Researcher: The target is a DUF2283 domain-containing protein from Alphaproteobacteria.

Its sequence is: MIEFAGKSYEATIGSDLQRDGMYLELADQDQRVVGEIFFSDVDGKMTVTLFQPEVPLEMIEWMIATARVRLPPADTTPG

The starting minibinder is: SVEELKKLYKKLSNEEKARKLYRLVEGNIEMPDEEKIELAKFLFEEIKKDNLELAKKQIELIKKVKKSKKFSKEQKRLAERIVKVLEGAL

Co-folded model of the target and the binder:
């Protein structure tokens, strides 16, 4: 569990079965997904998806920092 | 707890339940495998009540784990166990 703006979230990292890539997703205390960062193995691009119109800025900052370290493969091709 | 998660999962849409189901396999979730299997079965049965085709799709999706180099031996074993449980619940 991790906290942003006084609310608790659960982070999950994994390989996406439907897309060729890796994801970092956050779920709130009701287990609803609130945000995802996806690294595509196909083109090396990262995208963000938000499932709520507003999220804590701290959440976005944490997700970006974590995704940059954790989602690309160790031998990332320069983009 | 598993029972608390089931209560929360039951309130999700079928699309959200499907997402949780395959995240149990593909995600780095700190949870005993027996609990993951129990939750996967619960999610599958809840989805099946409303949408048999969506439920069947989850089985086919999870089978892809065995063929992929992206997943560890432990994840592949879990995926095989989950597939067997879900097929038995059809």
């Amino acid at each position: 569990m991790i906290e942003f703006a006084g609310k608790s979230y659960e982070a999950t990292i994994g390989s996406d079965l439907q897309r060729d890539g890796m994801y970092l997703e956050l779920a709130d205390q009701d287990q609803r997904v609130v945000g995802e960062i996806f690294f595509s193995d196909v083109d090396g691009k990262m995208t963000v998806t938000l499932f709520q119109p507003e999220v804590p800025l701290e959440m976005i900052e944490w997700m970006i920092a974590t995704a940059r370290v954790r989602l690309p493969p160790a031998d990332t091709t320069p983009g | 707890s598993v029972e608390e998660l089931k209560k929360l999962y039951k309130k999700l849409s079928n699309e959200e339940k499907a997402r949780k189901l395959y995240r149990l396999v593909e995600g780095n979730i700190e949870m005993p495998d027996e609990e993951k299997i129990e939750l996967a079965k619960f999610l599958f049965e809840e989805i099946k009540k409303d949408n048999l085709e969506l439920a069947k799709k989850q089985i086919e999706l999870i089978k892809k784990v065995k063929k992929s180099k992206k997943f560890s031996k432990e994840q592949k074993r879990l995926a095989e166990r989950i597939v067997k449980v879900l097929e038995g619940a059809l």

All structures and binding outcomes here are predictions, with no measurements behind them.

The first step makes Y9T in the binder's helix 1 and E26L in helix 2. How does it fare?

Modeller: It comes out behind the starting design in the prediction. T9 rests against target Q31, as the tyrosine does. E26 hydrogen-bonds to target Y23 and the backbone of target L17, which a leucine side chain cannot do. L26 gains a backbone hydrogen bond with target S15, but binder positions 26, 61 and 65 all lose their packing against L17. Those losses probably outweigh the gain, and neither mutation is kept.

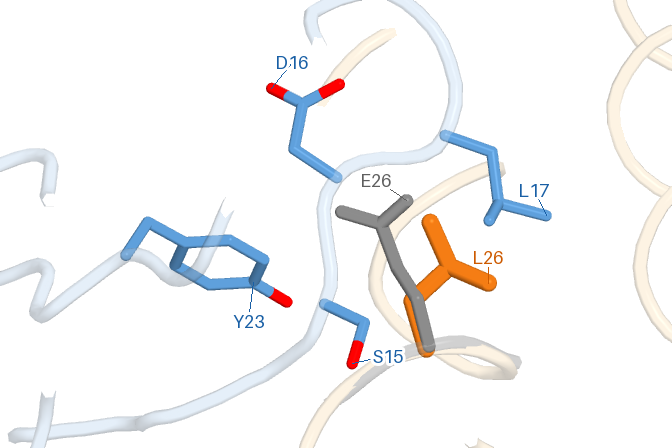
E26L beside target S15, D16, L17 and Y23, with the old side chain gray, the new one orange and target residues blue. Each close-up shows one of several predicted models, with close polar atoms joined by dashes; a bond that most other predictions lack is treated as absent in the text.

Researcher: What about binder R19I in helix 2, with F71I in a loop?

Modeller: The pair is predicted to be strongly deleterious. Binder R19 forms salt bridges with target E25 and E36, while F71 lies against target S15 and L17. The variant has no reliable modelled placement, so its contacts are unknown. Plausibly, isoleucine leaves the two acids without a partner and covers less surface than the ring.

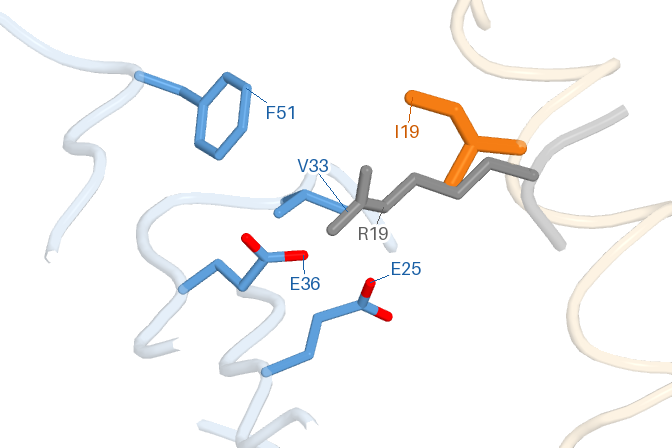
R19I with target E25, V33, E36 and F51.

Researcher: And R19K on the binder, together with K11D in helix 1?

Modeller: That falls behind in the prediction. Position 11 hydrogen-bonds to target R32 through its backbone, and aspartate preserves this. K19 keeps the salt bridge to target E25 but loses those other arginine contacts, with target E36 and V33. Arginine's broad guanidinium group seems better suited to spanning two acids, though the charge reversal at 11 may also contribute.

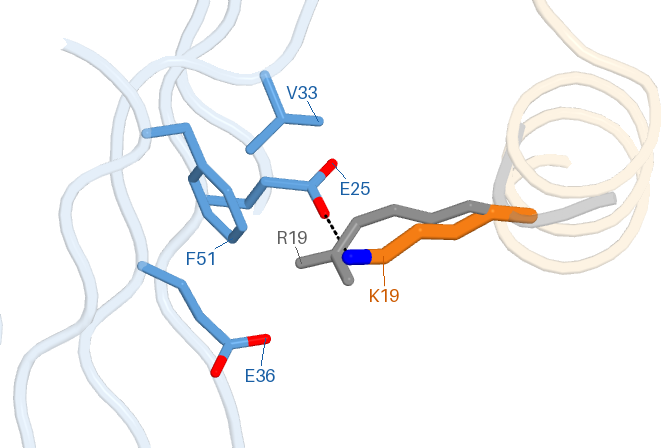
R19K near target E25, V33, E36 and F51.

Researcher: What happens with E26F plus V65I in helix 4?

Modeller: The prediction puts it far behind the start, with no dependable binding arrangement. Both original residues touch target L17. Isoleucine adds just one carbon, whereas phenylalanine replaces a hydrogen-bonding carboxylate with a bulky ring. That makes E26F the likelier cause, although the step does not separate them.

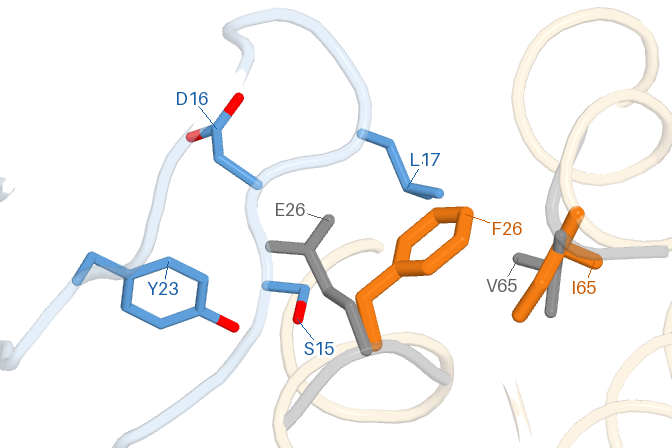
E26F and V65I, with the variant laid onto the earlier design's pose, beside target S15, D16, L17 and Y23.

Researcher: How do L5H in helix 1 and I62M in helix 4 do?

Modeller: Together they are predicted to be highly deleterious. L5 leans on target Q31, and I62 only grazes target L17. Histidine is more polar than leucine, and methionine could alter the binder's internal packing. The variant cannot be placed reliably, and the modest original contacts do not explain so large a drop.

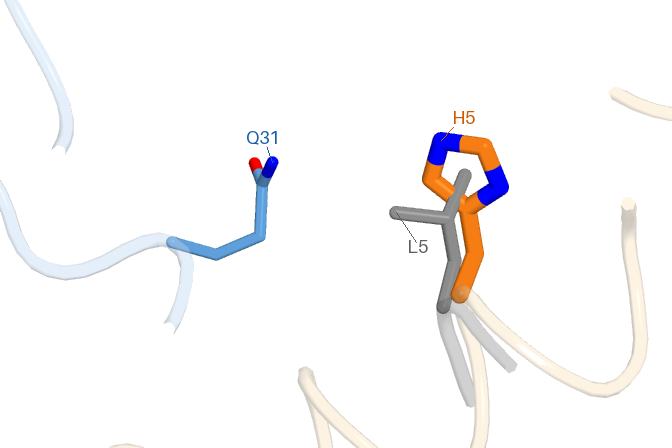
L5H next to target Q31.

Researcher: Suppose the binder takes K20Y in helix 2 and G27N in the following loop?

Modeller: It comes out far behind in the prediction, its position on the target uncertain. K20 hydrogen-bonds to both the backbone and side chain of target Q31, an arrangement a rigid tyrosine may not reproduce. G27 brushes target T12, I13, G14 and Y23, where there may be little room for a side chain.

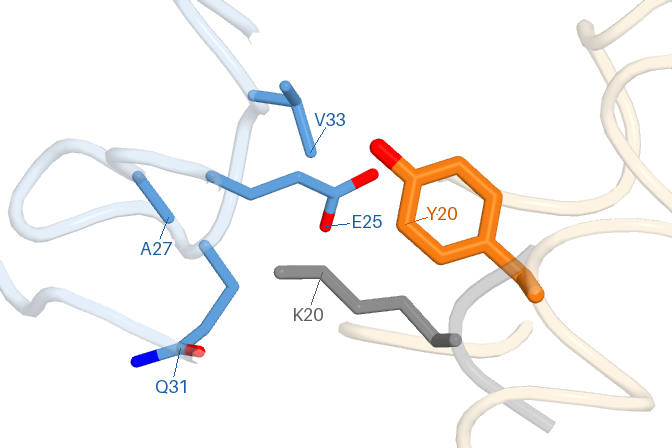
K20Y among target E25, A27, Q31 and V33.

Researcher: What do R23F in helix 2 and F71N give?

Modeller: A severely deleterious predicted result, without a trustworthy complex. Binder R23 forms salt bridges with target D16, E25 and E36 and lies against target Y23. Phenylalanine avoids a like charge near target R19, but cannot pair with those acids. F71N also removes the ring beside target L17, so either mutation could be responsible.

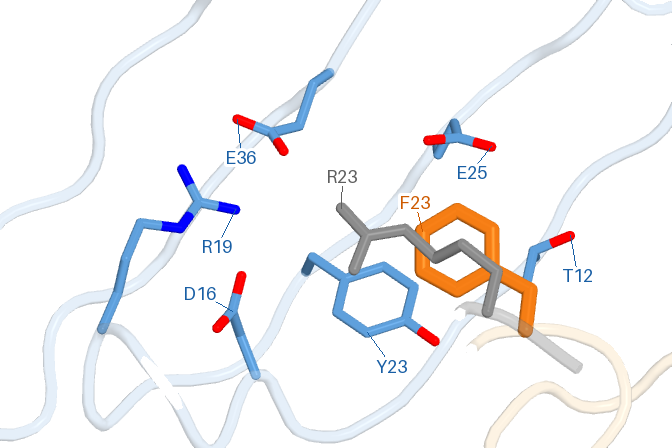
R23F with target T12, D16, R19, Y23, E25 and E36.

Researcher: And the binder mutations Y9L and G27I?

Modeller: They land far behind in the prediction, and no clear placement emerges. Leucine offers target Q31 less surface than tyrosine does. At 27, a branched isoleucine could crowd the target strand around I13 or restrict a loop shape that glycine allows. That fits the step containing G27N, though neither isolates the position.

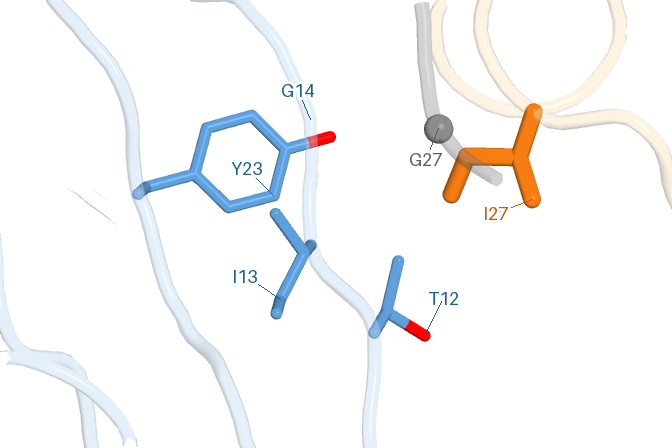
G27I beside target T12, I13, G14 and Y23.

Researcher: What about L5I with K20A?

Modeller: This step is predicted to be strongly deleterious, so the start remains the best design so far. Binder L5 and K20 both contact target Q31. Isoleucine changes the shape at 5, and alanine removes the amino group that supplies hydrogen bonds at 20. A weakened hold on Q31 is plausible, but the variant's contacts are unresolved.

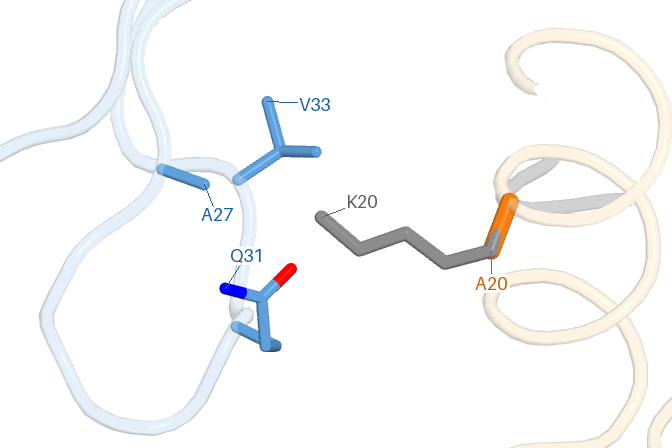
K20A, with the variant superimposed on the earlier design's pose, near target A27, Q31 and V33.

Researcher: How does the binder respond to L61T and V65M, both in helix 4?

Modeller: It comes out far ahead in the prediction, and both mutations are carried forward. Their partners are unchanged: T61 meets target L17 and Q18, and M65 meets L17. Flexible methionine may fit around that leucine better, while a small polar threonine may suit the glutamine. Meanwhile binder Y22 loses its hydrogen bond to Q18, and E26 its packing against target S15, so the contacts alone do not explain the size of the gain.

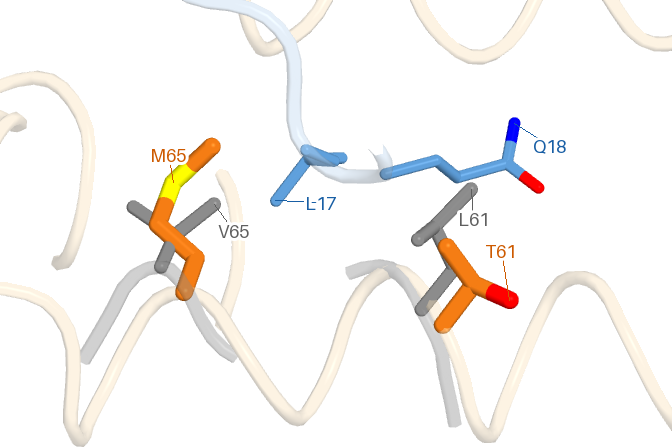
L61T and V65M against target L17 and Q18.

Researcher: On that design, what do Y9L and R23Y do?

Modeller: They are predicted to be very deleterious, leaving no reliable pose. In the best design so far, binder Y9 touches target Q31 and R23 pairs with target E25 and E36. Tyrosine can hydrogen-bond but has no positive charge, so, like phenylalanine, it probably suits this acidic patch poorly. Y9L may share the blame.

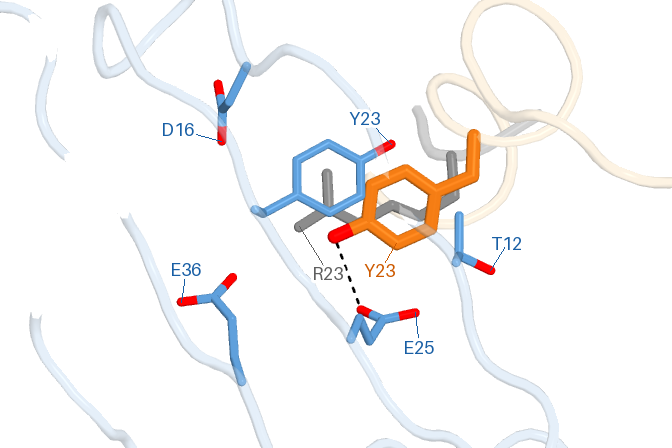
R23Y with target T12, D16, Y23, E25 and E36.

Researcher: And phenylalanine at two binder positions, Y9F and E26F?

Modeller: The prediction leaves that variant far behind, with its placement unsettled. Y9F removes only a hydroxyl from the ring beside target Q31. E26F removes the group that accepts hydrogen bonds from target Y23 and the L17 backbone. This seems the costlier change, even though it relieves a like charge near target D16.

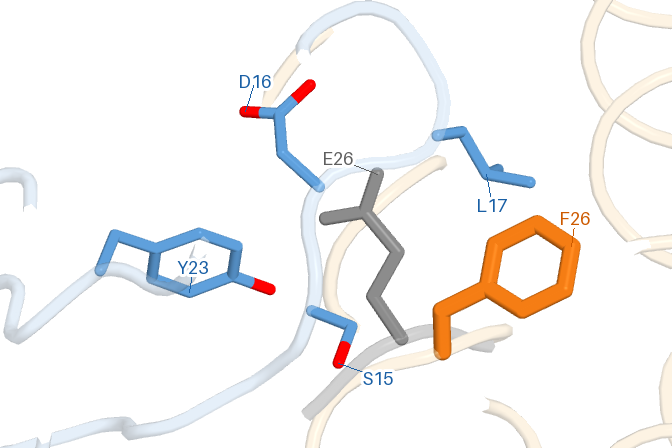
E26F, with the variant overlaid on the earlier design's pose, beside target S15, D16, L17 and Y23.

Researcher: What follows from L5E with E16F in helix 2?

Modeller: The predicted effect is strongly deleterious. Binder E16 forms a salt bridge with target R32, which phenylalanine cannot retain, and L5E puts a charge where leucine rests on target Q31. Both could loosen the hold on the same target loop, though the new complex is too uncertain to show it.

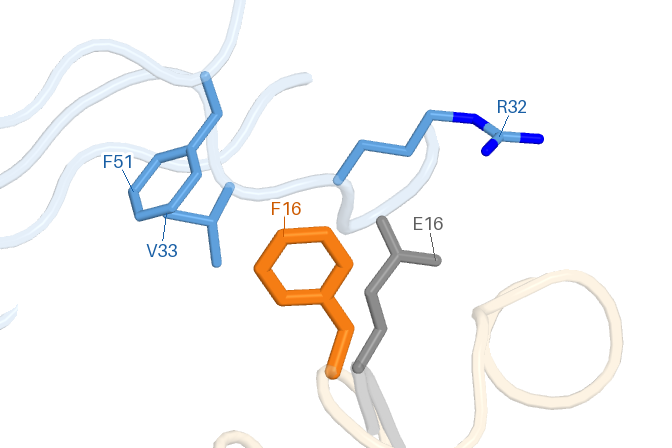
E16F near target R32, V33 and F51.

Researcher: How about E26D with the binder loop mutation K70R?

Modeller: The pair is predicted to be beneficial, and both join the best design so far. The shorter D26 keeps the hydrogen bonds to target Y23 and the L17 backbone and also touches target S15. Binder R70 retains lysine's salt bridge to target D20 and adds hydrogen bonds to the backbone of target D16, R19 and G21. Binder G27 gains a backbone hydrogen bond to target Y23, while R23 loses its bridge to target E36. Arginine's extra donors plausibly help secure the target loop, but neither mutation can be credited alone.

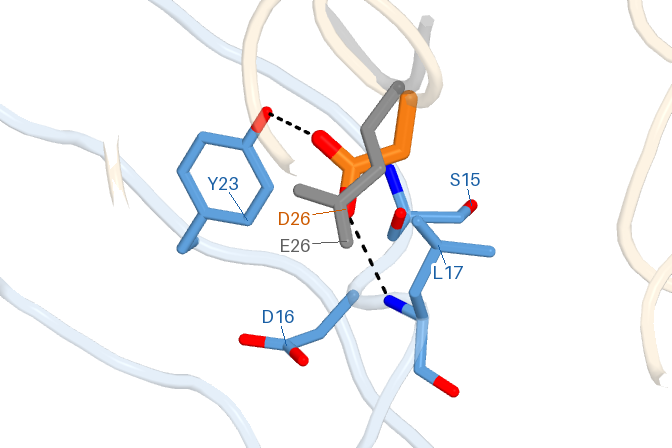
E26D among target S15, D16, L17 and Y23.

Researcher: From there, what about L12E, in the loop after helix 1, with the reversal R70K?

Modeller: That comes out far behind in the prediction. L12 lies against target R32, whereas E12 finds no lasting contact despite the opposite charge. Binder K11 and E16 lose their bonds to R32 too, and K20 loses a hydrogen bond to target Q31. K70 merely skims target S15, D20 and G21, without arginine's salt bridge and backbone bonds. Both patches appear weakened, so either mutation may matter.

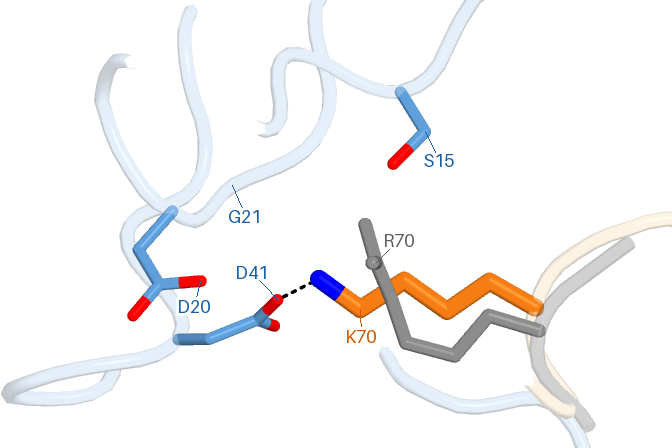
R70K, with the old binder laid onto the new pose, near target S15, D20, G21 and D41.

Researcher: What does R23Y do alongside N28S in the loop after helix 2?

Modeller: The combination is predicted to be highly deleterious and yields no dependable complex. Binder R23 here bridges target D16 and E25 and hydrogen-bonds to target Y23. N28 packs against target I13 and bonds to its backbone. Serine could keep the backbone pairing but has less reach, and losing the charge at 23 is again a likely cost.

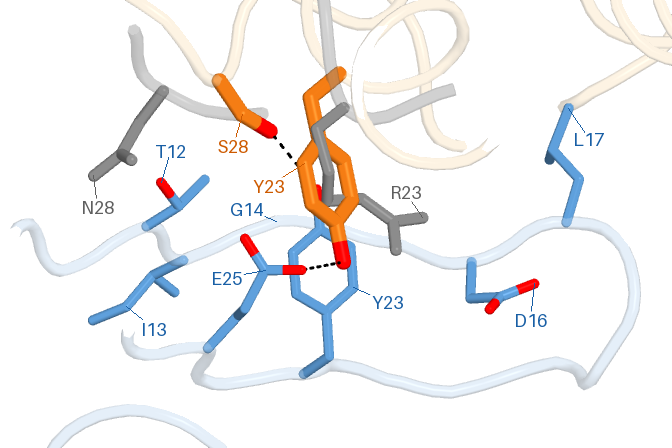
R23Y and N28S with target T12, I13, G14, D16, L17, Y23 and E25.

Researcher: And D26E together with F71Y?

Modeller: It comes out behind in the prediction, and neither is kept. Y71 retains the ring's packing and adds hydrogen bonds to the backbone of target S15 and D16, while E26 keeps aspartate's hydrogen bonds. Binder R23 and R70 gain salt bridges to target E36 and D41, respectively. However, R70 loses its bond to the D16 backbone, binder G27 its bond to target Y23, and binder V25 its contact with target L17. The larger side chains may disturb a close fit, but the contacts do not settle it.

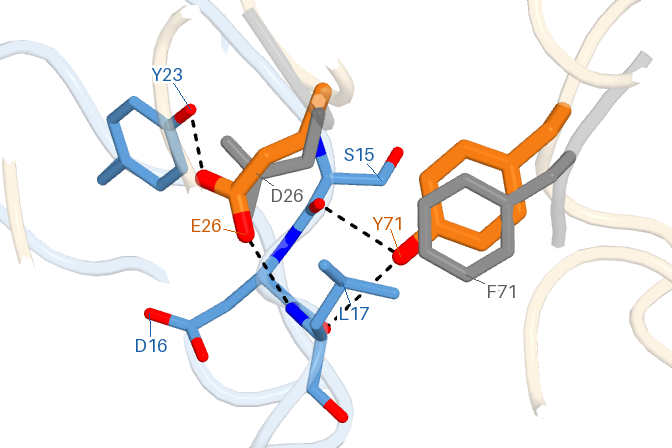
D26E and F71Y beside target S15, D16, L17 and Y23.

Researcher: Which design is best overall?

Modeller: The one carrying E26D, L61T, V65M and K70R, which is predicted to be far ahead of the start and has a confidently modelled interface.

Its sequence is: SVEELKKLYKKLSNEEKARKLYRLVDGNIEMPDEEKIELAKFLFEEIKKDNLELAKKQIETIKKMKKSKRFSKEQKRLAERIVKVLEGAL

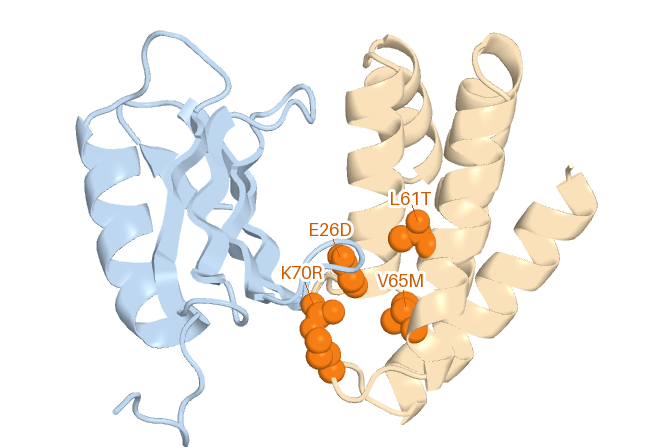
The whole final complex, with the target pale blue, the binder pale orange and side chains that differ from the start as orange spheres.

Researcher: What does this target want from a binder?

Modeller: The predictions favor surrounding target L17 with binder Y22, V25, T61, M65 and F71 while hydrogen-bonding to the backbone of its loop. A short carboxylate at binder 26 and arginine at 70 supply those bonds, and the arginine also pairs with target D20. Arginines at binder 19 and 23 suit the acidic patch of target D16, E25 and E36.

Around target Q31 and R32, the favored binder offers packing from L5, L8, Y9 and L12, a hydrogen-bonding lysine at 20 and an acid at 16. Near target I13, it keeps G27 and N28.

Because the mutations come in pairs, each single-position preference is an inference. The predictions disfavor aromatic rings in place of the charges at binder 16, 20, 23 and 26, added bulk at 27 and an acid at 12. They also caution against assuming that added hydrogen bonds or salt bridges make a better design when existing contacts are lost in exchange.